Substitutions in a minibinder against an Hsp90 ATPase activator homologue

How does a small protein grip the open face of a β-sheet when greasy and charged side chains lie close together on it? At this site, valines and threonines offer surface to pack against, while arginines, a lysine and several acidic residues surround them. A binder has to cover the nonpolar parts while leaving the polar groups with partners or access to water.

The target is a bacterial protein containing an Activator of Hsp90 ATPase homologue 1/2-like C-terminal domain, and the binder is a 63-residue minibinder. All structures here are computed, and the binding outcomes are judged from those models, with nothing measured.

Target sequence: MTAPTLDSPRDTWDIDREIVLTRVYDHPIERVFAAWTEPEAITSWFSPAGFTCETLDCDIREGGLWRFVYNGPDGTRWGNRIFFLSIDPPRRLVMDHGSDTDDDPNRFRVTVTFDAQSNGKTVVSLRQLHPTTAQRDGAIGFGAVEIGNTTMDGLARYLDG

Starting binder sequence: MKTIEFSHREFVVEVVYEDDDELDDVTVHVYTEDGKEIPEFSRRLRERILEQFAVIREALEDR

Backbone model:
């Protein structure tokens, strides 16, 4: 079998464990991709609306990590840790995202894909794959879709700026 | 005839449509990254693909 079918058992449980966020940016693919992989860029825009981002350690390369804190509007601090698993310019970025703890069972895989369109715009798809369906559903209940969408809107503002 | 291409997981998706097509009427092609077409896929995957397509189409039509 040279390729799996999309109806394989893996595909069924994968669909139930994912959140997919999609945006179209009025910018060329190389610029949009660079905004995710240049430290000065991603550390400035990658936060939900109303939060600030404080970087503790940042090494954006395959096998590297980014440790940061989101500071909420009420003063709550959320420690975050992202591992960069694959960086394939200009089309794909794979990360592992969770809290800034060594044993967070809620870590999720993030795959970001970038697709240039004939009109010069770029489609970005951000796929979060959670460890179980219950954890995906819990993230949705916590507002992960809304949180993620405000973060991707922030990318548009960064690119436009 | 218009075409939108985007990535979904490890697959490349191509949607072929006319401006007045309902979502159920569009043609969806799915390829592996090495270009091999996958001829059959689940209704659930088609629905996920069309959710992404709807967002993309709306954004492209706004300019």
């Amino acid at each position: 079998m040279t390729a799996p079918t999309l109806d394989s058992p893996r595909d069924t449980w994968d669909i139930d464990r994912e959140i997919v966020l999609t945006r179209v940016y009025d910018h060329p693919i190389e610029r949009v991709f660079a905004a995710w992989t240049e430290p000065e860029a991603i550390t400035s825009w990658f936060s939900p609306a109303g939060f600030t981002c404080e970087t503790l350690d940042c090494d954006i390369r395959e096998g590297g990590l980014w440790r940061f804190v989101y500071n909420g509007p009420d003063g709550t601090r959320w420690g975050n840790r992202i591992f960069f698993l694959s960086i394939d310019p200009p089309r794909r970025l794979v990360m592992d995202h969770g809290s800034d703890t060594d044993d967070d069972p809620n870590r999720f895989r993030v795959t970001v894909t970038f697709d240039a369109q004939s009109n010069g715009k770029t489609v970005v798809s951000l796929r979060q794959l959670h460890p179980t369906t219950a954890q995906r559903d819990g993230a949705i209940g916590f507002g992960a879709v809304e949180i993620g969408n405000t973060t991707m809107d922030g990318l548009a503002r960064y690119l436009d700026g | 005839m218009k075409t939108i291409e985007f990535s979904h997981r490890e697959f490349v998706v191509e949607v072929v449509y006319e401006d007045d097509d309902e979502l159920d009427d569009v043609t969806v092609h799915v390829y592996t990254e090495d270009g091999k077409e996958i001829p059959e896929f689940s209704r659930r995957l088609r629905e996920r693909i069309l959710e992404q397509f709807a967002v993309i189409r709306e954004a492209l039509e706004d300019r």

In the starting model, the binder's first strand makes backbone hydrogen bonds to target Asp115 and Gln117, and its helix runs across target Ile15, Val20, Thr22, Val24 and Val123. Each mutant carries one substitution in the binder and is compared with the template, the best design up to that point.

1. What does Ile56→Phe do in the binder's helix? Predicted binding is much weaker. Ile56 packs against target Thr22, Val24 and Val123, whereas the mutant cannot be placed on the target with confidence. Both side chains are hydrophobic, so the likely difficulty is shape: a broad, rigid ring may not fit where the branched isoleucine does. Ile56 stays.

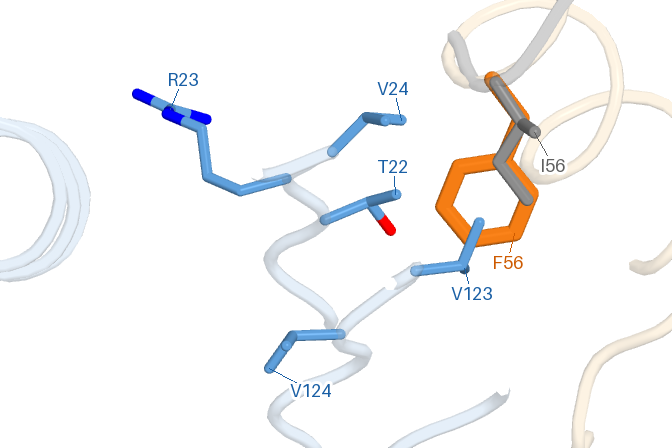
Ile56→Phe near target Thr22, Val24 and Val123, with the old side chain in gray, the new one in orange and target residues in blue. Only one of the repeated predictions is pictured each time, with dashes for its possible hydrogen bonds; the text counts only contacts that most of the models share.

2. How does Arg48→Thr, earlier in the helix, compare? Predicted affinity is about the same. Arg48 packs on target Ile15 but brings its positive charge near target Arg136. Threonine keeps the packing and removes that charge, while binder Leu45 loses touch with Ile15. The gain and loss may cancel, or both may be minor. The template is unchanged.

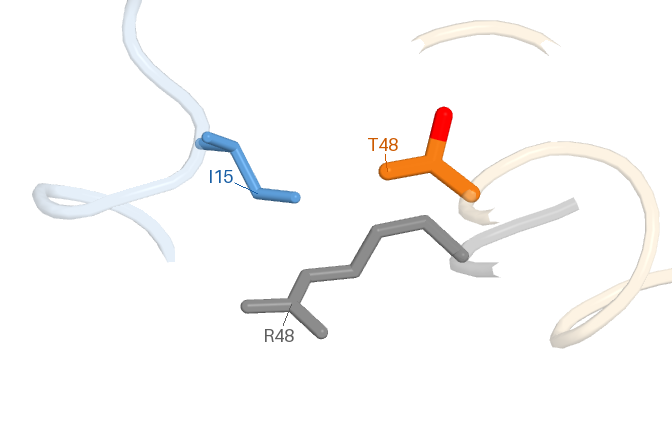
Arg48→Thr beside target Ile15.

3. And Arg48→Trp at the same position? This mutant is predicted to bind about as tightly as the template. The indole packs on target Trp13 and Val20 in place of Ile15, and binder Arg9 and Leu60 pick up target Thr12 and Val24. However, binder Leu45 leaves Ile15, and binder Gln52 loses both its packing on Val20 and its hydrogen bond to target Ser125. The large ring seems only to trade contacts, and it is not adopted.

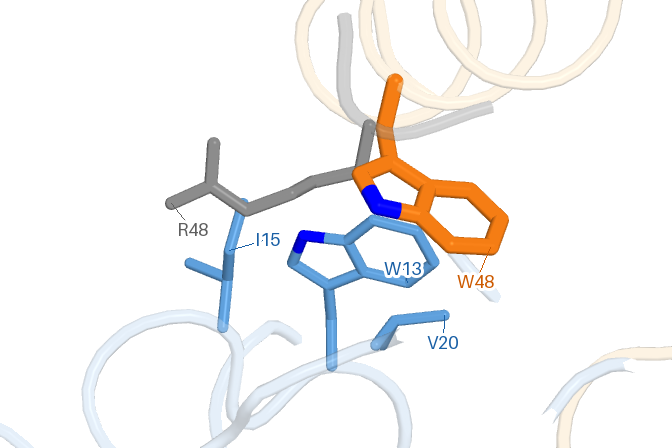
Arg48→Trp among target Trp13, Ile15 and Val20.

4. What follows from Arg44→Tyr, near the start of the helix? It is expected to hurt binding. Arg44 packs against target Ile15 and forms a salt bridge with target Asp16. With tyrosine, the model settles on no reliable arrangement of the complex. A neutral ring cannot replace the charge pairing, which plausibly explains the loss, so Arg44 remains.

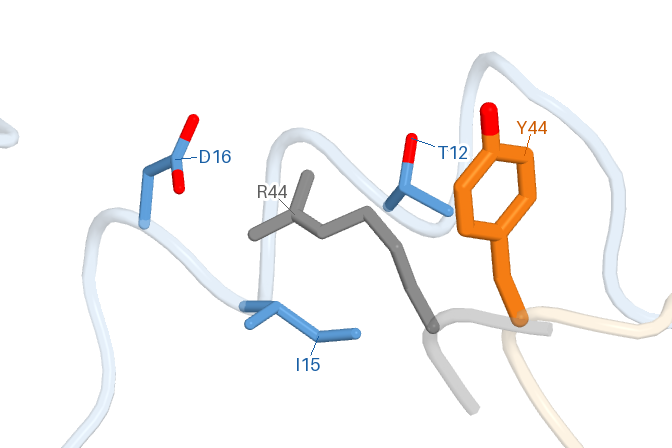
Arg44→Tyr near target Ile15 and Asp16.

5. How does the helix respond to Val55→Ser? Predicted affinity falls. Val55 rests on target Thr22, and the serine mutant's position on the target is too uncertain to read contacts from. A small polar side chain probably covers this part of the sheet less well than valine's methyl groups do. The template keeps Val55.

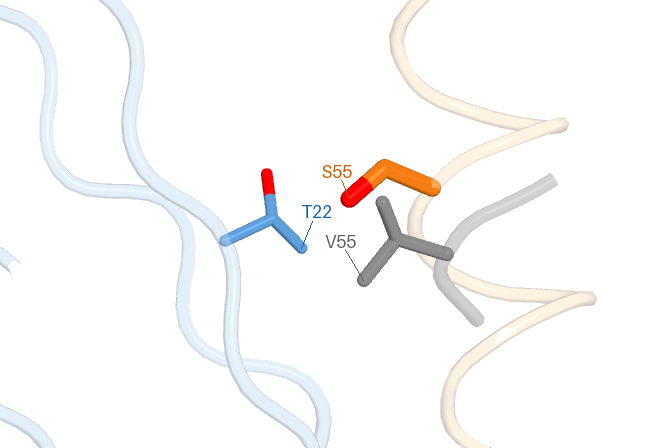
Val55→Ser beside target Thr22.

6. Does Arg48→Lys make a difference? Predicted binding barely moves. Lysine packs on target Ile15 as arginine does, and although it is still positive, it no longer makes the close approach to target Arg136. Together with the threonine and tryptophan mutants, this suggests that the nearby like charge costs little and that position 48 is permissive. Arg48 is retained.

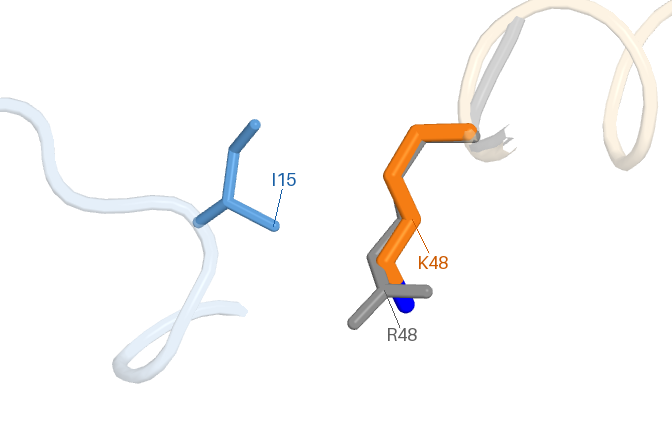
Arg48→Lys beside target Ile15.

7. What about Arg63→Trp, at the binder's C-terminus? It is expected neither to help nor to hurt. Arg63 only grazes target Lys121, while tryptophan packs against it. An aromatic ring can lie comfortably along a lysine side chain, but a contact at a presumably mobile chain end may be worth little. The substitution is set aside.

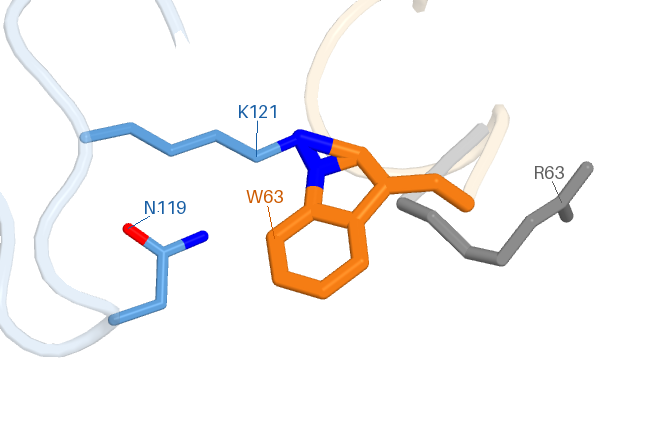
Arg63→Trp near target Asn119 and Lys121.

8. What is the effect of Glu22→Pro in one of the binder's loops? Predicted affinity holds steady. Neither residue makes a persistent contact with the target. The loop apparently accepts a stiffer backbone and the loss of a charge without passing any effect to the interface. Glu22 stays in the template.

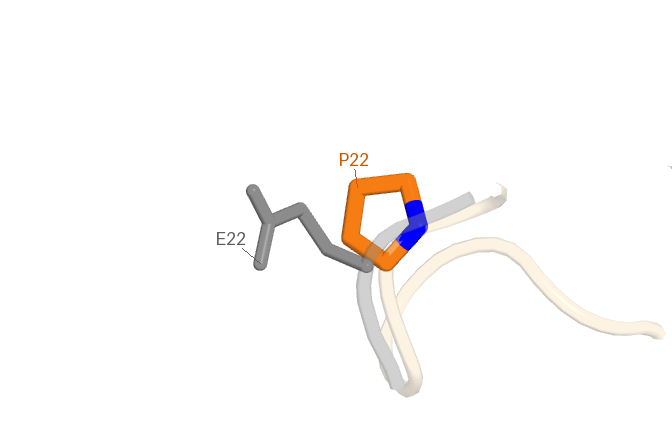
Binder Glu22→Pro, with no target residue close enough to be drawn.

9. How does Phe41→Asn fare in the loop before the helix? Predicted binding is essentially unchanged. Phe41 just brushes target Asp7, and asparagine has no lasting target partner. Elsewhere, binder Ser7 gains a hydrogen bond to target Arg91, without evident benefit. The ring seems to contribute little to the interface, but the mutant offers no advantage and is not kept.

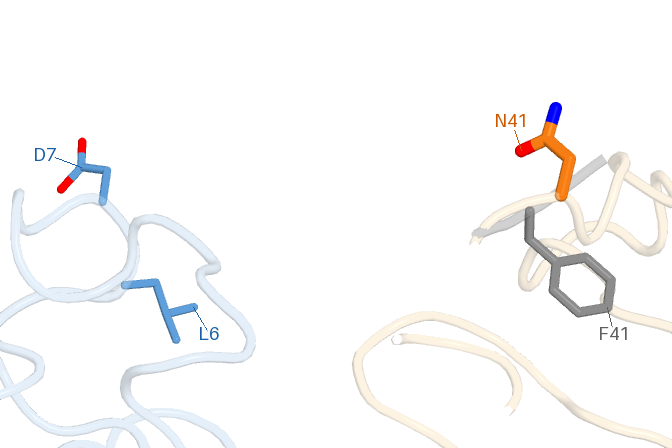
Phe41→Asn near target Leu6 and Asp7.

10. What happens with Glu5→Pro in the first strand? The mutant is predicted to bind more tightly. Glutamate and proline make the same backbone hydrogen bond to target Gln117, so the contacts do not explain the gain. Proline has no amide hydrogen to donate, but its carbonyl can still accept one, and its ring may hold the strand in a suitable shape for pairing. Pro5 joins the template.

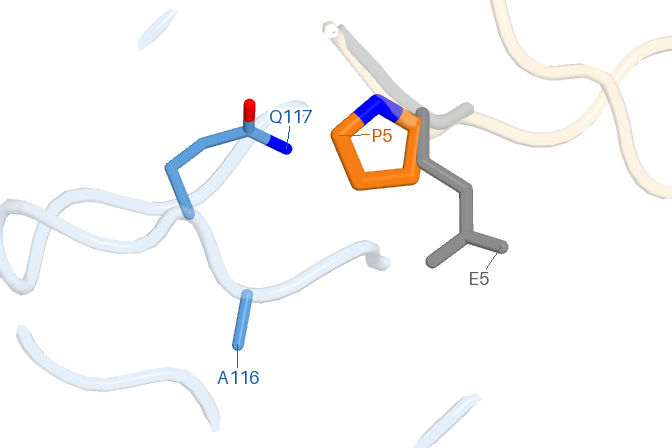
Glu5→Pro alongside target Ala116 and Gln117.

11. Further along that strand, what does Ser7→Thr do? Predicted affinity rises. In the current template, Ser7 hydrogen-bonds to target Arg91 and Asp115, packs on target Thr113 and also pairs with Asp115 through the backbone. Threonine preserves all of this, so no new partner accounts for the result. It keeps the hydroxyl and adds a β-branch, which generally favors strand conformations and may steady the pairing. Thr7 is carried forward with Pro5.

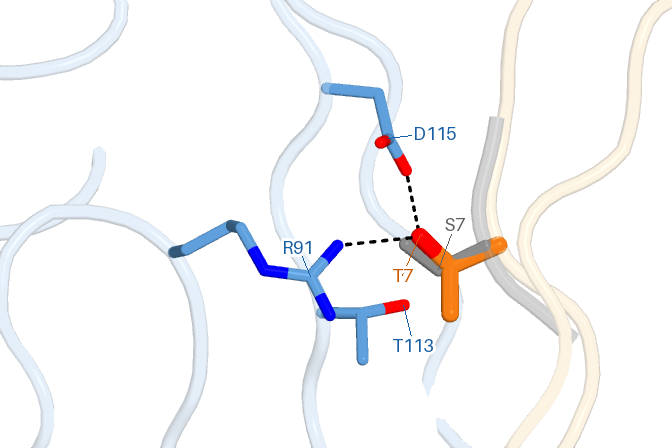
Ser7→Thr among target Arg91, Thr113 and Asp115.

12. Back in the helix, how does Ile56→Val compare? It is predicted to impair binding. Valine still packs on target Val24 and Val123 but no longer reaches target Thr22, and a new contact between binder Arg44 and target Thr12 does not make up the difference. Being one carbon shorter, valine probably leaves the patch underfilled, where phenylalanine seems too bulky. Ile56 is kept.

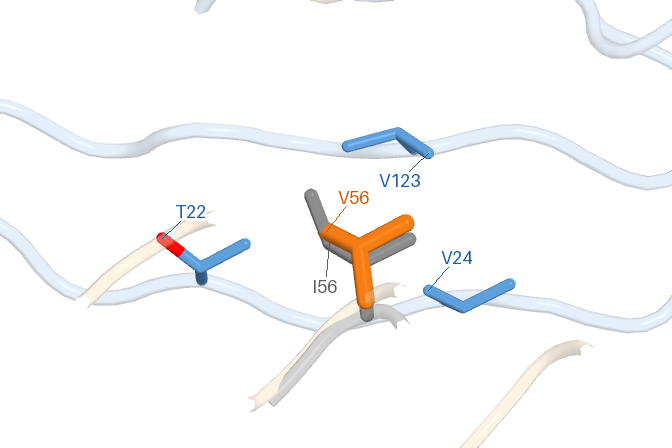
Ile56→Val over target Thr22, Val24 and Val123.

13. What comes of Arg63→Ser at the end of the chain? Predicted binding is much as before. In this template Arg63 packs against target Lys121, placing like charges together, and serine replaces that with a hydrogen bond to the lysine. The exchange looks favorable, but water competes well for exposed hydrogen bonds. As with tryptophan, the terminus appears to matter little, and Arg63 remains.

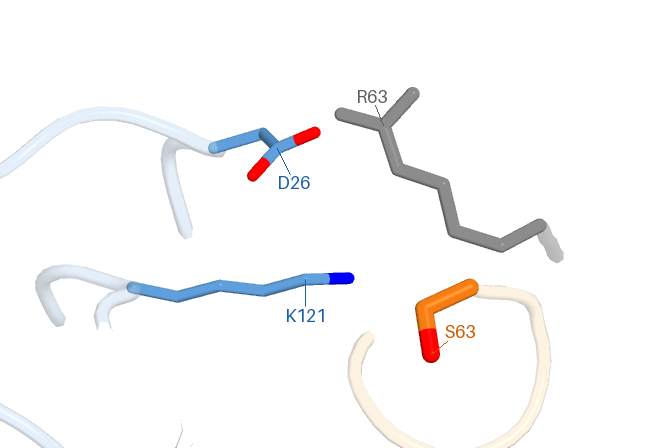
Arg63→Ser near target Asp26 and Lys121.

14. What does Arg9→Gly do in the loop after the first strand? Predicted binding is much stronger. Arg9 forms a salt bridge with target Asp14 but also presses against the positively charged target Arg127. Glycine gives up both and only skims target Thr111, Thr113 and Arg127. Meanwhile, binder Thr7 gains a backbone hydrogen bond to target Ser125, and binder His8 packs against and hydrogen-bonds to target Glu18. Binder Phe6 and Val55 lose their packing on target Asp115 and Thr22, respectively. Removing a bulky, repelling side chain and freeing the backbone probably lets the strand settle better on the sheet. Gly9 enters the template.

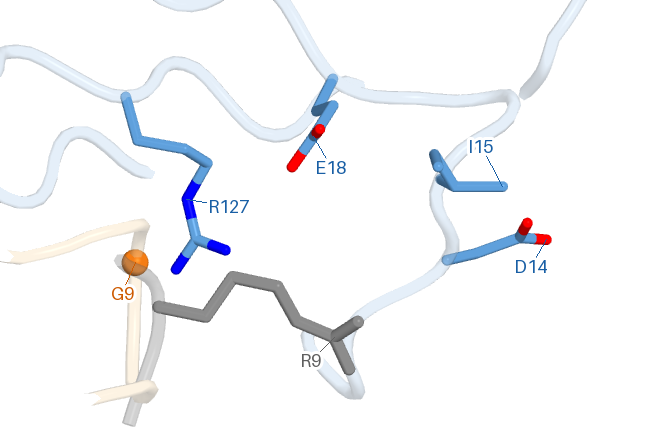
Arg9→Gly near target Asp14, Glu18 and Arg127.

15. How does Arg44→Lys behave in the helix? Predicted affinity stays level. Lysine reproduces both the packing on target Ile15 and the salt bridge with target Asp16, and binder Leu45 gains a contact with Ile15. Set beside the tyrosine mutant, this suggests that the position needs a flexible chain with a positive tip, which either residue supplies. The template continues with Arg44.

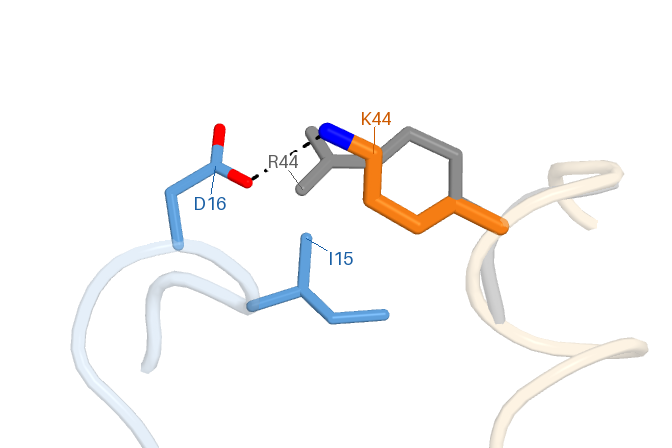
Arg44→Lys beside target Ile15 and Asp16.

16. What about Gly9→Pro in the loop? The mutant is predicted to bind more weakly. Proline packs on target Thr111 and Arg127, which glycine hardly touches, and binder Val55 returns to target Thr22. But binder Thr7 loses its backbone hydrogen bond to target Ser125, and binder His8 no longer packs on target Glu18. Since proline is uncharged too, glycine's advantage over it likely comes from small size or backbone freedom. Gly9 stays.

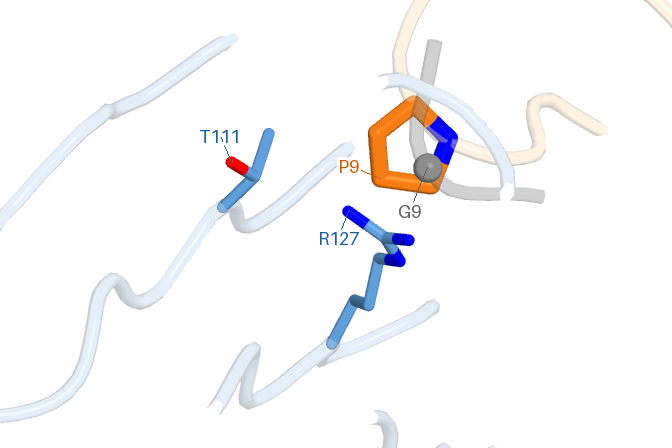
Gly9→Pro near target Thr111 and Arg127.

17. What is the result of Phe6→Ser in the first strand? Predicted affinity falls sharply. Both residues make only glancing contact with target Asp115 and Val123, so the effect looks indirect. Binder Thr7 and Gln52 lose their hydrogen bonds to target Ser125, and binder His8 loses its packing on target Glu18. New contacts from binder Thr7, His8 and Phe11 to target Thr113, Trp13 and Thr12, respectively, point to a shifted strand. The ring may brace the binder's own fold, holding strand and helix in position. Phe6 is retained.

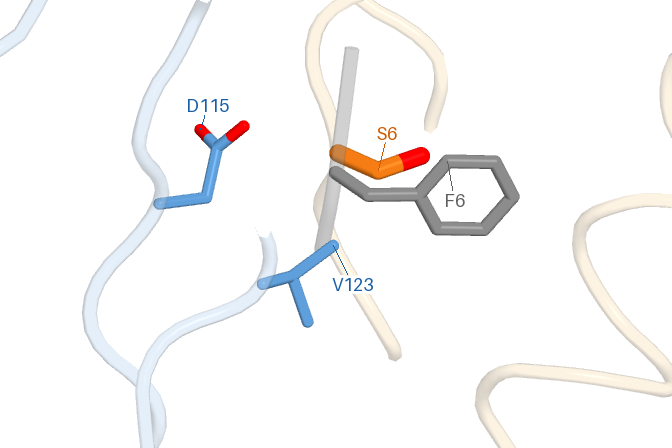
Phe6→Ser near target Asp115 and Val123.

18. How does Ile56→Thr fare in the helix? It is expected to hurt binding severely. Threonine keeps the packing on target Val123 but loses target Thr22 and Val24. Binder Gln52 and His8 also stop packing on target Val20 and Glu18, while binder Pro5 and Leu60 gain packing on target Gln117 and Val24. Threonine is about the size of valine but swaps a methyl for a hydroxyl, so it probably adds unwelcome polarity to an already poor fit. Ile56 remains.

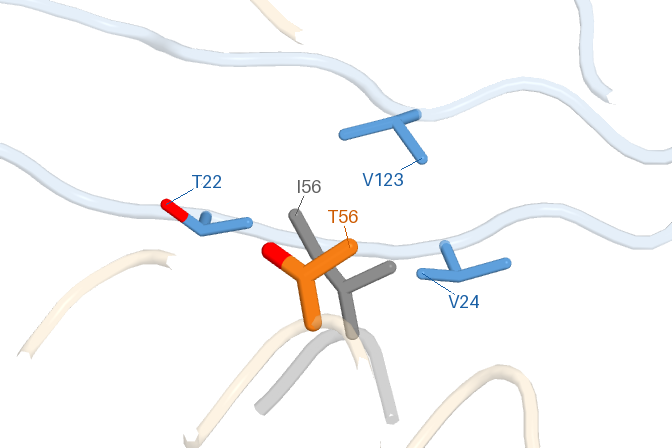
Ile56→Thr over target Thr22, Val24 and Val123.

The best design overall is the template from mutant 14, combining Glu5→Pro, Ser7→Thr and Arg9→Gly. Its interface is modelled with confidence, and it is predicted to bind much more tightly than the starting design.

Final binder sequence: MKTIPFTHGEFVVEVVYEDDDELDDVTVHVYTEDGKEIPEFSRRLRERILEQFAVIREALEDR

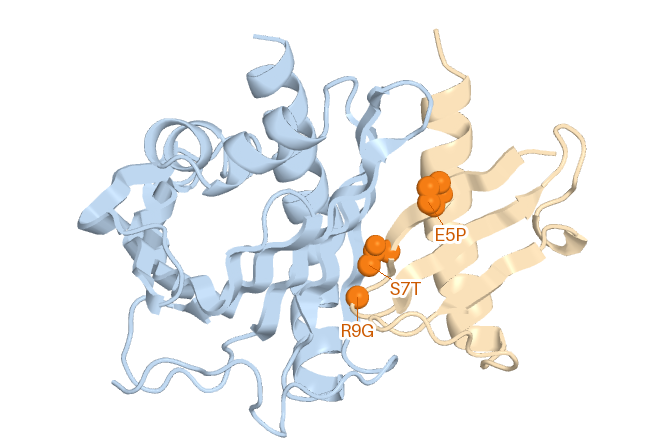
The whole final complex, with the target in pale blue, the binder in pale orange and the side chains that differ from the start as orange spheres.

So what does this target want from a binder? The predictions favor a well-seated first strand whose backbone bonds to target Gln117, Asp115 and Ser125. That means proline at binder position 5, the β-branched hydroxyl of threonine at 7 and a small, flexible glycine at 9, with Phe6 apparently supporting the arrangement. In the final model, binder His8 meets target Glu18, and binder Glu10 and Glu33 form salt bridges with target Arg127 and Arg92, though these binder positions are untested.

On the helix, the predictions favor isoleucine at 56 to fit target Thr22, Val24 and Val123, and arginine or lysine at 44 to pair with target Asp16. Binder Gln52, also untested, hydrogen-bonds to target Thr22 and Ser125. Valine is preferred to serine at 55, although its contact with Thr22 is absent from the final model. Binder positions 22, 41, 48 and 63 tolerate the substitutions tried, without gain. The choices to avoid, on these predictions, are a bulkier, shorter or polar residue at 56, tyrosine at 44, serine at 6 or 55, and arginine or proline at 9, next to target Arg127.